# Minibinder edits against a Sulfurovum heme iron utilization protein

The target is the heme iron utilization protein from uncultured Sulfurovum sp.

Target sequence: MENLSRFLRKSQSVAINTKGEDGHPFSSYASFYYDGEVVYVSVPSIVTHVENLQANPKASLLFVEDKSSNRSTHERHRTTLECKVSIVDSASSKYKEIMPNFEDGAFGILMGTSELVLYALTPTSGEITFGFGDEIYALSGEKMNEVNLWKR

Starting minibinder: SNERLRELLDEAEEFERRANDKSLRQAFRRLYDALKEIIENGIKVSDSEFAQFESFLQDLYQQMERENQ

Modelled complex:
């Protein structure tokens, strides 16, 4: 969906939420790459998300518009996605295609010395919220094509 | 800022000393080495990148605390 891609480009990182072994949610930040259909995330293999996703391959993602925008914290645009999660095989051509998106920058220095996992997070539903909830686009279906707008 | 990065560096060093698990000790050391390289070479760190370092340190810390119980 064009609107989803445009909105995600306003964020440099994503908050990833996974279900812990005790049922308590676990949250952290990561870089992402969105190809228009799938959100990719690469993390060091030691992080808690790896353990959680092995037990329950589902994640909730929160994207918030970067604070460099001209909006207050309460007015920032935000997107939530519910995703099914799979691992991209490190020997695959897809892995080699996608991983360069994660190798730059200061955090890349740490990742370059770590064992990594690359996740493919496929959205199954989502919500884009504008302003103080004045407009909400509920997204569903294949490739997030089914849209229900709620407007105050 | 360099002050915030130095705080993460110091914490990584301390937590490496406190960790009993070999994999956690190695992860804290890798984080320390990366932060040291960044500080010594004046590498710019965005707010997003800083949040990733904080999140990683926090994750390792929570794992260490679970293992020490």
């Amino acid at each position: 969906m064009e609107n989803l891609s445009r909105f995600l480009r306003k964020s440099q990182s994503v908050a990833i939420n996974t279900k812990g072994e005790d049922g308590h949610p676990f949250s952290s930040y990561a870089s992402f790459y969105y190809d228009g259909e799938v959100v990719y995330v690469s993390v060091p293999s030691i992080v808690t998300h790896v353990e959680n996703l092995q037990a329950n391959p589902k994640a909730s993602l929160l994207f918030v518009e970067d604070k460099s925008s001209n909006r207050s914290t309460h007015e920032r645009h935000r997107t939530t996605l519910e995703c099914k999660v799979s691992i991209v095989d490190s020997a695959s051509s897809k892995y080699k295609e996608i991983m360069p998106n994660f190798e730059d920058g200061a955090f890349g220095i740490l990742m370059g010395t770590s064992e990594l996992v690359l996740y493919a997070l496929t959205p199954t539903s989502g919500e884009i919220t504008f302003g103080f909830g004045d407009e909400i686009y509920a997204l569903s279906g294949e490739k997030m094509n089914e849209v229900n707008l709620w407007k105050r | 800022s360099n002050e915030r990065l130095r705080e993460l560096l110091d914490e990584a060093e301390e937590f490496e000393r406190r960790a009993n698990d070999k994999s956690l000790r190695q992860a804290f050391r890798r984080l320390y080495d990366a932060l040291k390289e960044i500080i010594e070479n004046g590498i710019k760190v965005s707010d997003s990148e800083f949040a990733q370092f904080e999140s990683f340190l926090q994750d390792l810390y929570q794992q260490m605390e679970r293992e020490n119980q």

All structures and binding outcomes here come from computation, not experiment.

Mutant 1. V45I+S46Q was predicted to bind much worse than the starting design. Both residues lay in the binder loop before helix 3, where Val45 had only grazed target Ala106 and Ser46 target Gln12. The mutant had no reliable bound pose, which such marginal contacts did not explain. The starting design remained the template, the best design so far.

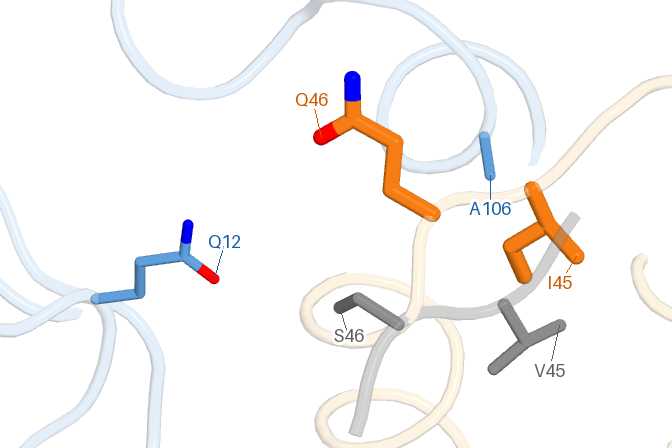
V45I+S46Q near target Gln12 and Ala106, with old side chains gray, new ones orange and target residues blue. Each close-up shows one of several predicted models, with close polar atoms joined by dashes; the text counts only contacts that most of the models share.

Mutant 2. With L24F+A27L+L31K+Q52I, the modelled interface deteriorated sharply. On binder helix 2, Ala27 had rested against target Ile46, while Leu24 and Leu31 had brushed target Ile46 and Leu110, respectively. On helix 3, Gln52 had contacted target Tyr29, Ala30 and Phe107 and hydrogen-bonded to Ser31. No dependable pose emerged. Extra bulk at 27 or a charge at 31 may have suited these nonpolar surfaces poorly.

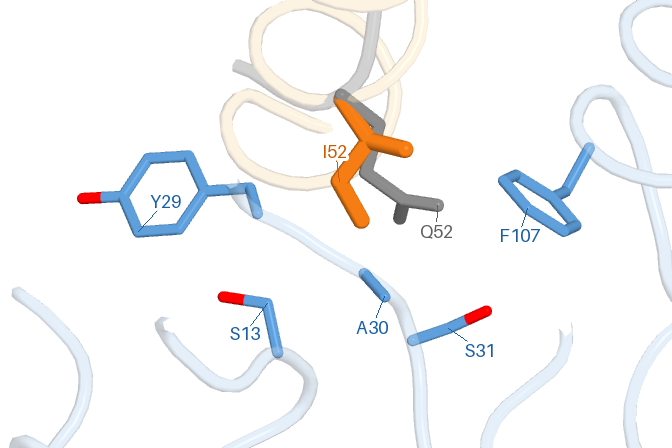
Q52I among target Ser13, Tyr29, Ala30, Ser31 and Phe107.

Mutant 3. L24N+D47E+F56I+D59N was predicted to bind far more weakly, and its placement was uncertain. Binder Leu24 and Asp47 had been peripheral. In helix 3, however, Phe56 had lain against target Pro44, Ile46, Val47, Phe107 and Leu110, and Asp59 had hydrogen-bonded to both backbone and side chain of target Thr48. Asparagine keeps aspartate's shape but replaces one accepting oxygen with a donor group, a possible but unisolated cause.

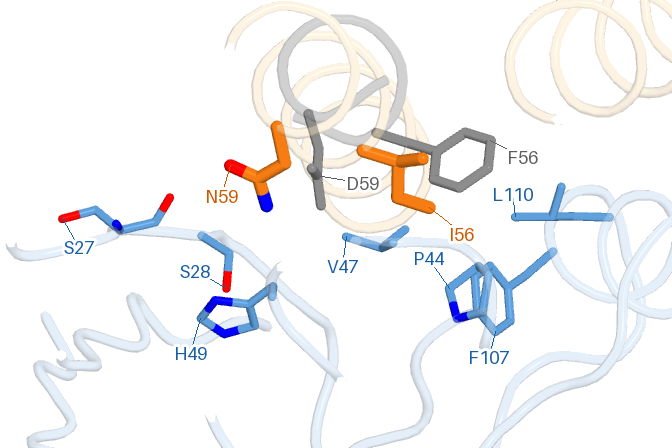
F56I+D59N with target Ser27, Ser28, Pro44, Val47, His49, Phe107 and Leu110.

Mutant 4. R30N+I38L+E49S+Q63I caused a large deterioration in the modelled interface. Binder Arg30, Glu49 and Gln63 had hydrogen-bonded to the target backbone at Thr113, Ala106 and Ile46, respectively, and Ile38 had leaned on target Ala106 and Ile109. No trustworthy pose remained. Serine probably lacked the reach of glutamate, and an isoleucine side chain cannot hydrogen-bond, but the edits could not be judged separately.

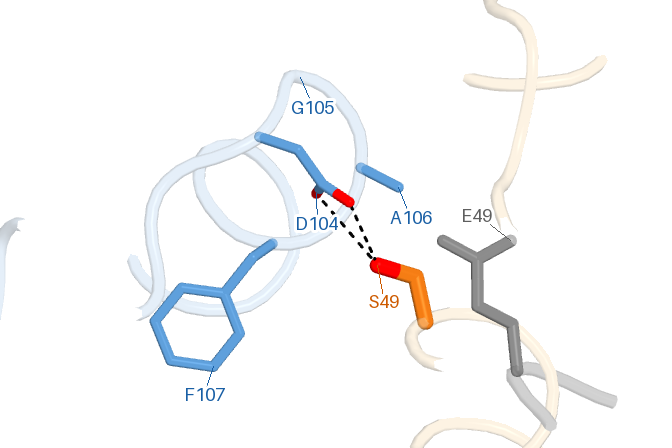
E49S beside target Asp104, Gly105, Ala106 and Phe107.

Mutant 5. A51W+F53Y+D59R+L60Y, all in helix 3, was predicted to bind much worse. Binder Trp51 kept alanine's contact with target Tyr29. Tyr53 gained hydrogen bonds to the target backbone at Ala106 and Leu110 but lost Phe107, and Tyr60 reached target Val47 as well as Ile46. Arg59 made neither of aspartate's bonds to target Thr48. Binder Phe56 also lost target Ile46 and Val47, and Gln63 lost its hydrogen bond. The new contacts apparently could not offset these losses.

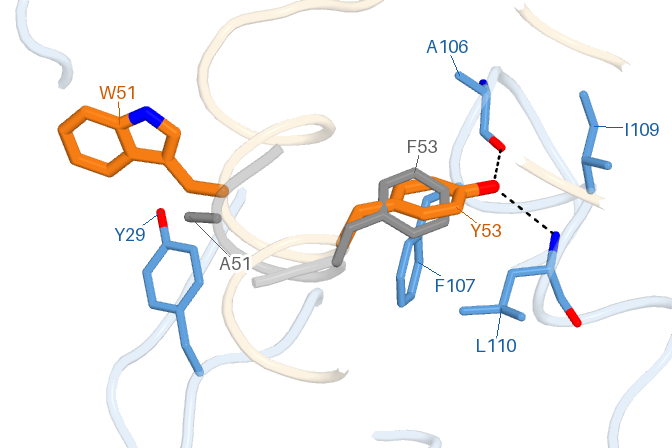
F53Y+A51W with target Tyr29, Ala106, Phe107, Ile109 and Leu110.

Mutant 6. For L31A+A34Q+E37Y+E49K, predicted binding was far weaker, with no credible pose. Binder helix 2 had met a nonpolar target helix here: Ala34 against Ile109 and Leu110, Glu37 against Ile109, and Leu31 just within reach of Leu110. Glutamine may have been too large for alanine's space. Lysine at 49 also reversed the charge of a residue that had hydrogen-bonded to the target backbone.

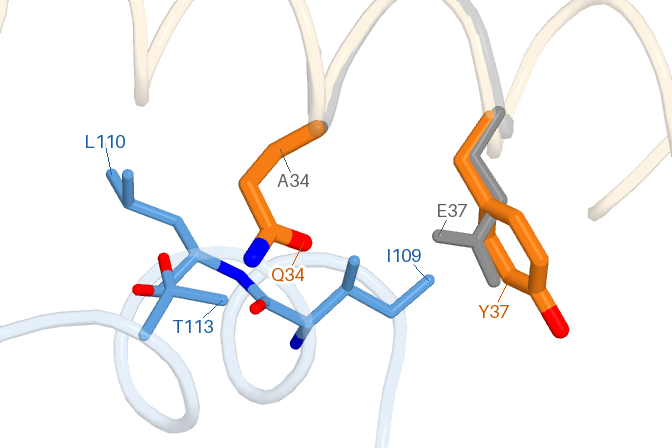
A34Q+E37Y, overlaid on the template's pose, with target Ile109, Leu110 and Thr113.

Mutant 7. K44R+Q63Y was predicted to bind worse. Binder Arg44, like the loop lysine it replaced, hardly touched target Ala106. Tyr63 gave up glutamine's bond to the backbone of target Ile46, instead lying against Ile46, Val47 and Glu51 and hydrogen-bonding to the last. Binder Asp59 and Gln62 gained contacts, but Ala27, Ser48 and Gln52 each lost one. Binder Glu67 also came close to target Glu51, and repulsion between them may have contributed.

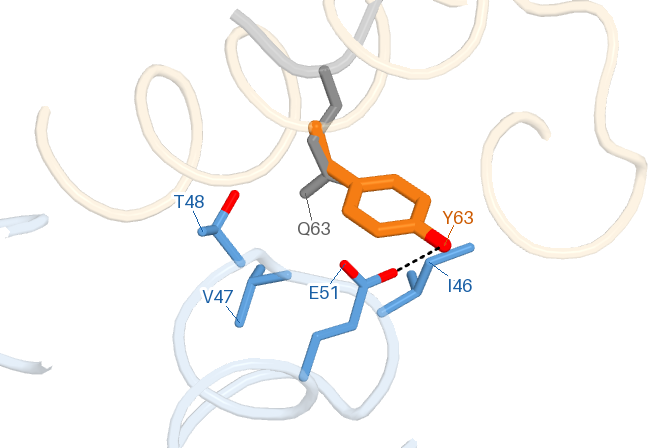
Q63Y beside target Ile46, Val47, Thr48 and Glu51.

Mutant 8. The modelled interface deteriorated greatly with R30W+E49Y, which left no convincing pose. Both edits put rings in place of flexible, charged binder residues that had bonded to the target backbone, Arg30 at Thr113 and Glu49 at Ala106. Target Ala106 begins a helix, where exposed backbone NH groups generally favor a carboxylate, so tyrosine was plausibly a poor substitute.

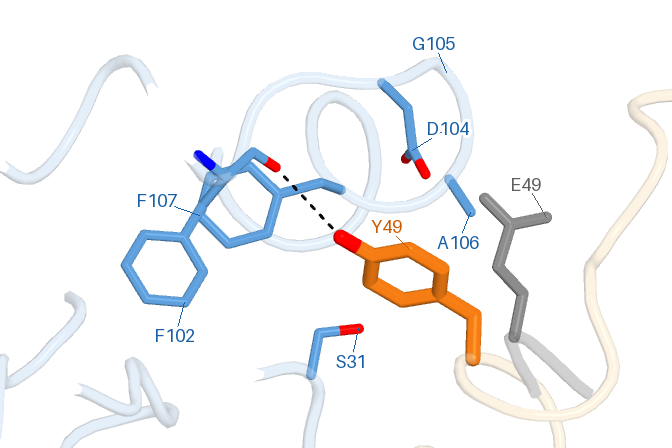
E49Y with target Ser31, Phe102, Asp104, Gly105, Ala106 and Phe107.

Mutant 9. F56Q+D59Q was predicted to bind much more weakly and could not be placed reliably. A polar amide replaced binder Phe56, which had covered the nonpolar patch around target Pro44, Val47 and Leu110. A longer, neutral side chain replaced Asp59, the partner of target Thr48. Either change could have undermined the grip of helix 3.

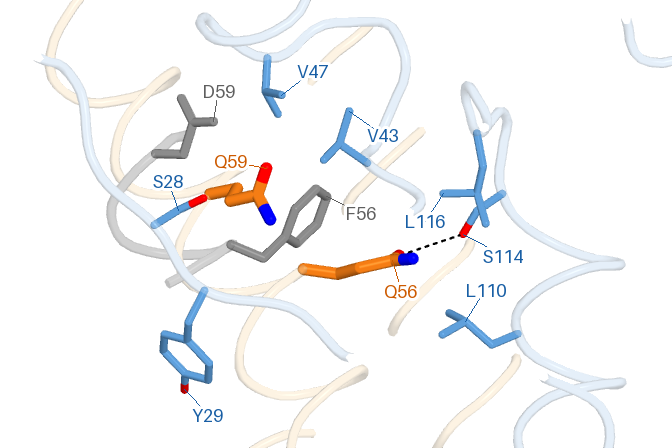
F56Q+D59Q with target Ser28, Tyr29, Val43, Val47, Leu110, Ser114 and Leu116.

Mutant 10. R30L+V45E brought a steep deterioration of the modelled interface and no dependable pose. Leucine's side chain could not reproduce the hydrogen bond from binder Arg30 to target Thr113, and the loop residue Val45, only marginally in contact with target Ala106, became charged. The old contacts did not show which mattered more.

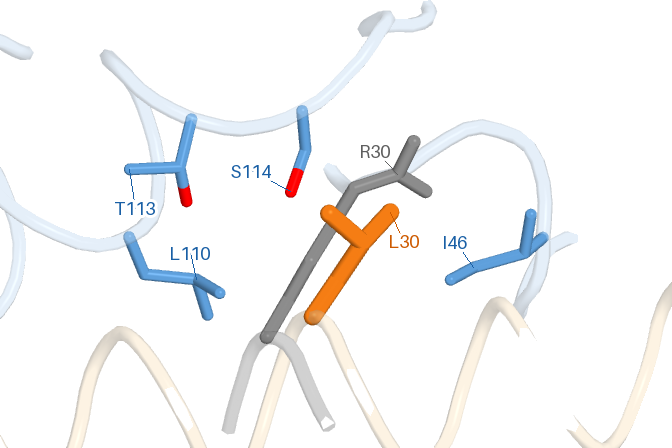
R30L near target Ile46, Leu110, Thr113 and Ser114.

Mutant 11. E49L+S55R was predicted to bind far worse, with its position unresolved. Binder Glu49 had lain against target Gly105 and Ala106, making a hydrogen bond unavailable to leucine's side chain. Ser55 had sat against a target strand, touching Ser28 and bonding to the backbone of Tyr29, where arginine may have lacked room. The template was still the starting design.

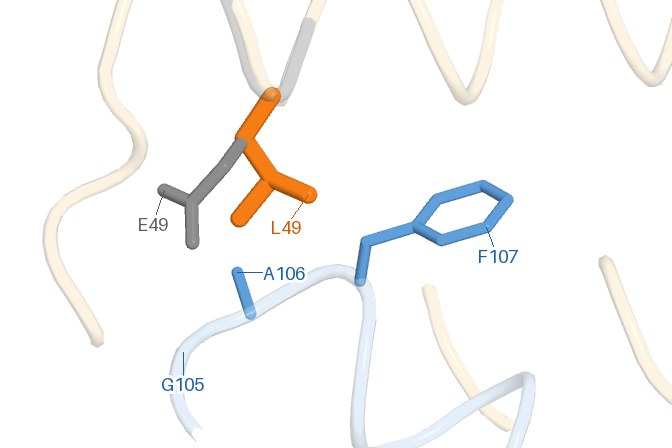
E49L, overlaid on the template's pose, with target Gly105, Ala106 and Phe107.

Mutant 12. With L24I+Q52I, the modelled interface improved. Binder Ile24 stayed at the fringe of target Ile46. Ile52 gave up glutamine's hydrogen bond to target Ser31 but nestled against Ser13, Tyr29, Ala30, Ser31 and Phe107. Binder Ile43 now met target Ala106 and Ile109, and Glu49 gained a bond to the backbone of Phe107, while Ser48 lost its bond to target Ser13 and Phe53 lost Phe107. Snugger nonpolar packing at 52 was a plausible reason, although Q52I was never tested alone and had accompanied other edits in mutant 2. This mutant became the template.

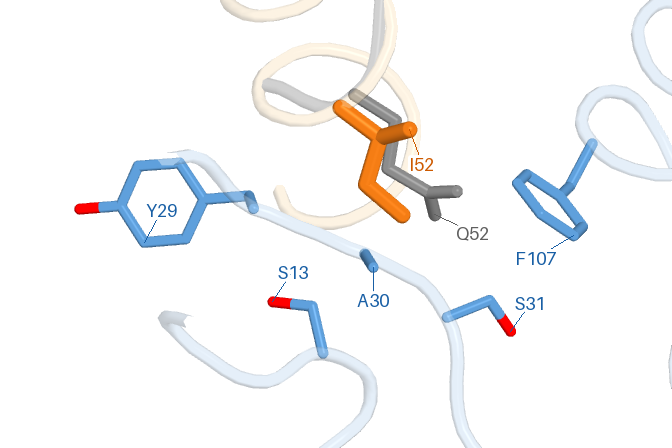
Q52I surrounded by target Ser13, Tyr29, Ala30, Ser31 and Phe107.

Mutant 13. A51L+F56I left predicted binding about the same. Binder Leu51 contacted target Tyr29, as alanine had. Ile56 kept only target Pro44, losing the ring's contacts with Ile46, Val47 and Leu110. The contacts did not explain why this cost so little, though leucine may have compensated. An aromatic ring at 56 was apparently not essential here. Neither edit was adopted.

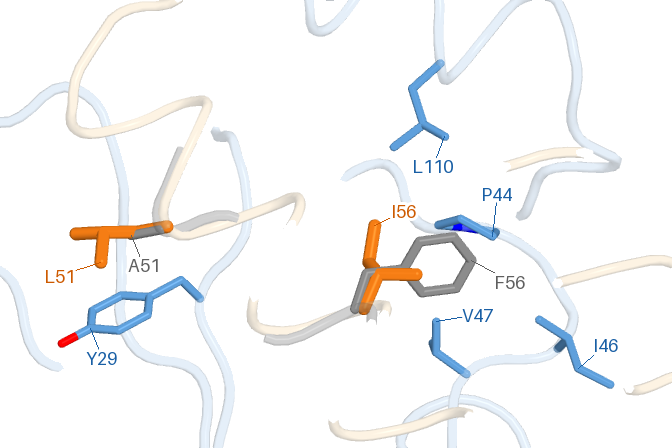
F56I+A51L with target Tyr29, Pro44, Ile46, Val47 and Leu110.

Mutant 14. S23L+L60V was predicted to bind much more weakly. Binder residue 23 still only skimmed target Ile46, and Val60 still rested on it, but neighboring Phe56 lost target Ile46 and Val47. Binder Ser55 shifted its packing from target Ser28 to Tyr29, Asp59 gained a bond to Ser28, and Arg30 formed a salt bridge with target Glu115. The shorter valine may have let helix 3 settle less favorably. The template was unchanged.

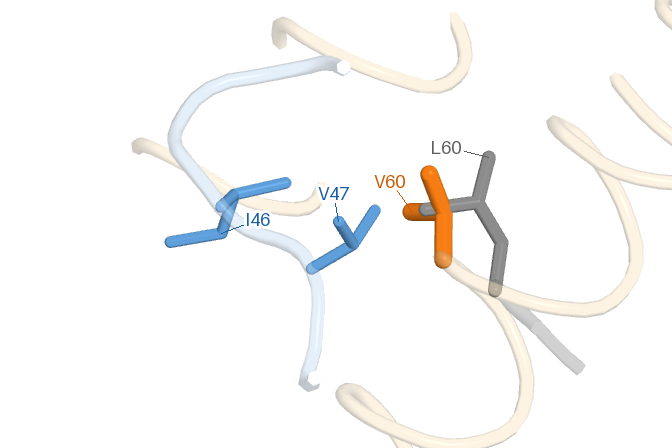
L60V beside target Ile46 and Val47.

Mutant 15. After A27G+A34S+E37Q+R66I, the modelled interface deteriorated severely and no reliable pose was found. Binder Ala27 had touched target Ile46, Ala34 had touched Ile109 and Leu110, and Glu37 had touched Ile109. Arg66 had scarcely reached target Thr48. Glycine and serine both favor helices less than alanine and offer less nonpolar surface, which may have loosened helix 2.

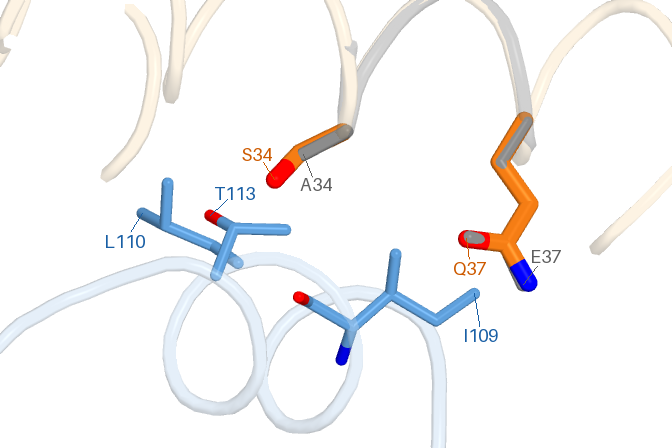
A34S+E37Q, overlaid on the template's pose, with target Ile109, Leu110 and Thr113.

Mutant 16. R30E+S48G+A51L+F56Y was predicted to bind better. Binder Glu30 still lay against target Thr113, now hydrogen-bonding through its own backbone, so arginine was dispensable. Gly48 exchanged serine's packing on target Gln12 for a hydrogen bond from its own backbone. Leu51 stayed on target Tyr29, and Tyr56 kept phenylalanine's contacts with Pro44, Ile46, Val47 and Leu110. The nonpolar core was preserved while bonds at its edge changed, but no single edit could be credited. All four were kept.

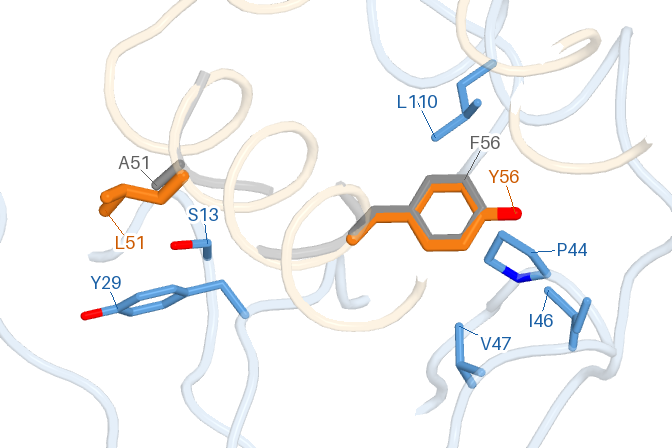
F56Y+A51L with target Ser13, Tyr29, Pro44, Ile46, Val47 and Leu110.

Mutant 16 was the best overall and was predicted to bind far better than the starting design, with a confidently modelled interface. It carried L24I+R30E+S48G+A51L+Q52I+F56Y.

Final sequence: SNERLRELLDEAEEFERRANDKSIRQAFRELYDALKEIIENGIKVSDGEFLIFESYLQDLYQQMERENQ

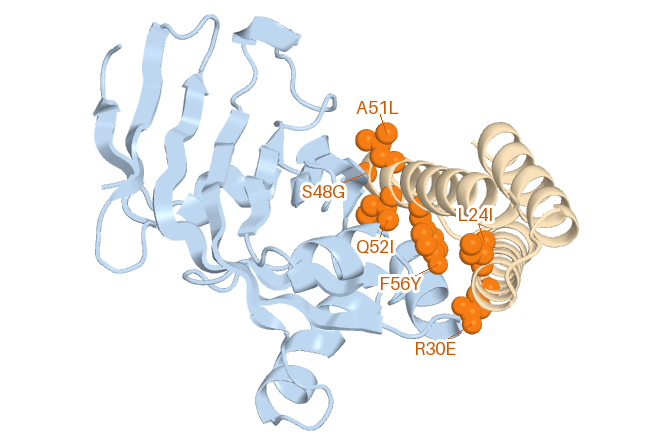
The final complex, with the target pale blue, the binder pale orange and side chains that differ from the start as orange spheres.

The predictions favor a nonpolar face on binder helix 3: isoleucine at 52 against target Tyr29, Ala30 and Phe107, phenylalanine at 53 on Ala106 and Leu110, and leucine at 60 on Ile46. Position 56 suits phenylalanine or tyrosine over target Pro44, Ile46, Val47 and Leu110, though isoleucine was tolerated once. Helix 2 and the following loop contribute small alanines at 27 and 34, with Glu37, Ile38 and Ile43 covering target Ile109.

Around this core, the models favor polar groups that reach the target backbone: binder Glu49 to Ala106 and Phe107, Ser55 to Tyr29, Asp59 to Thr48, and Gln63 to Ile46. Every mutant that replaced one of these four was predicted to bind worse, although always alongside other edits. Positions 30, 48 and 51 accepted glutamate, glycine and leucine together. The predictions argue against losing those four polar anchors, replacing the helix 2 alanines, resizing Leu60, or bringing an acid close to target Glu51.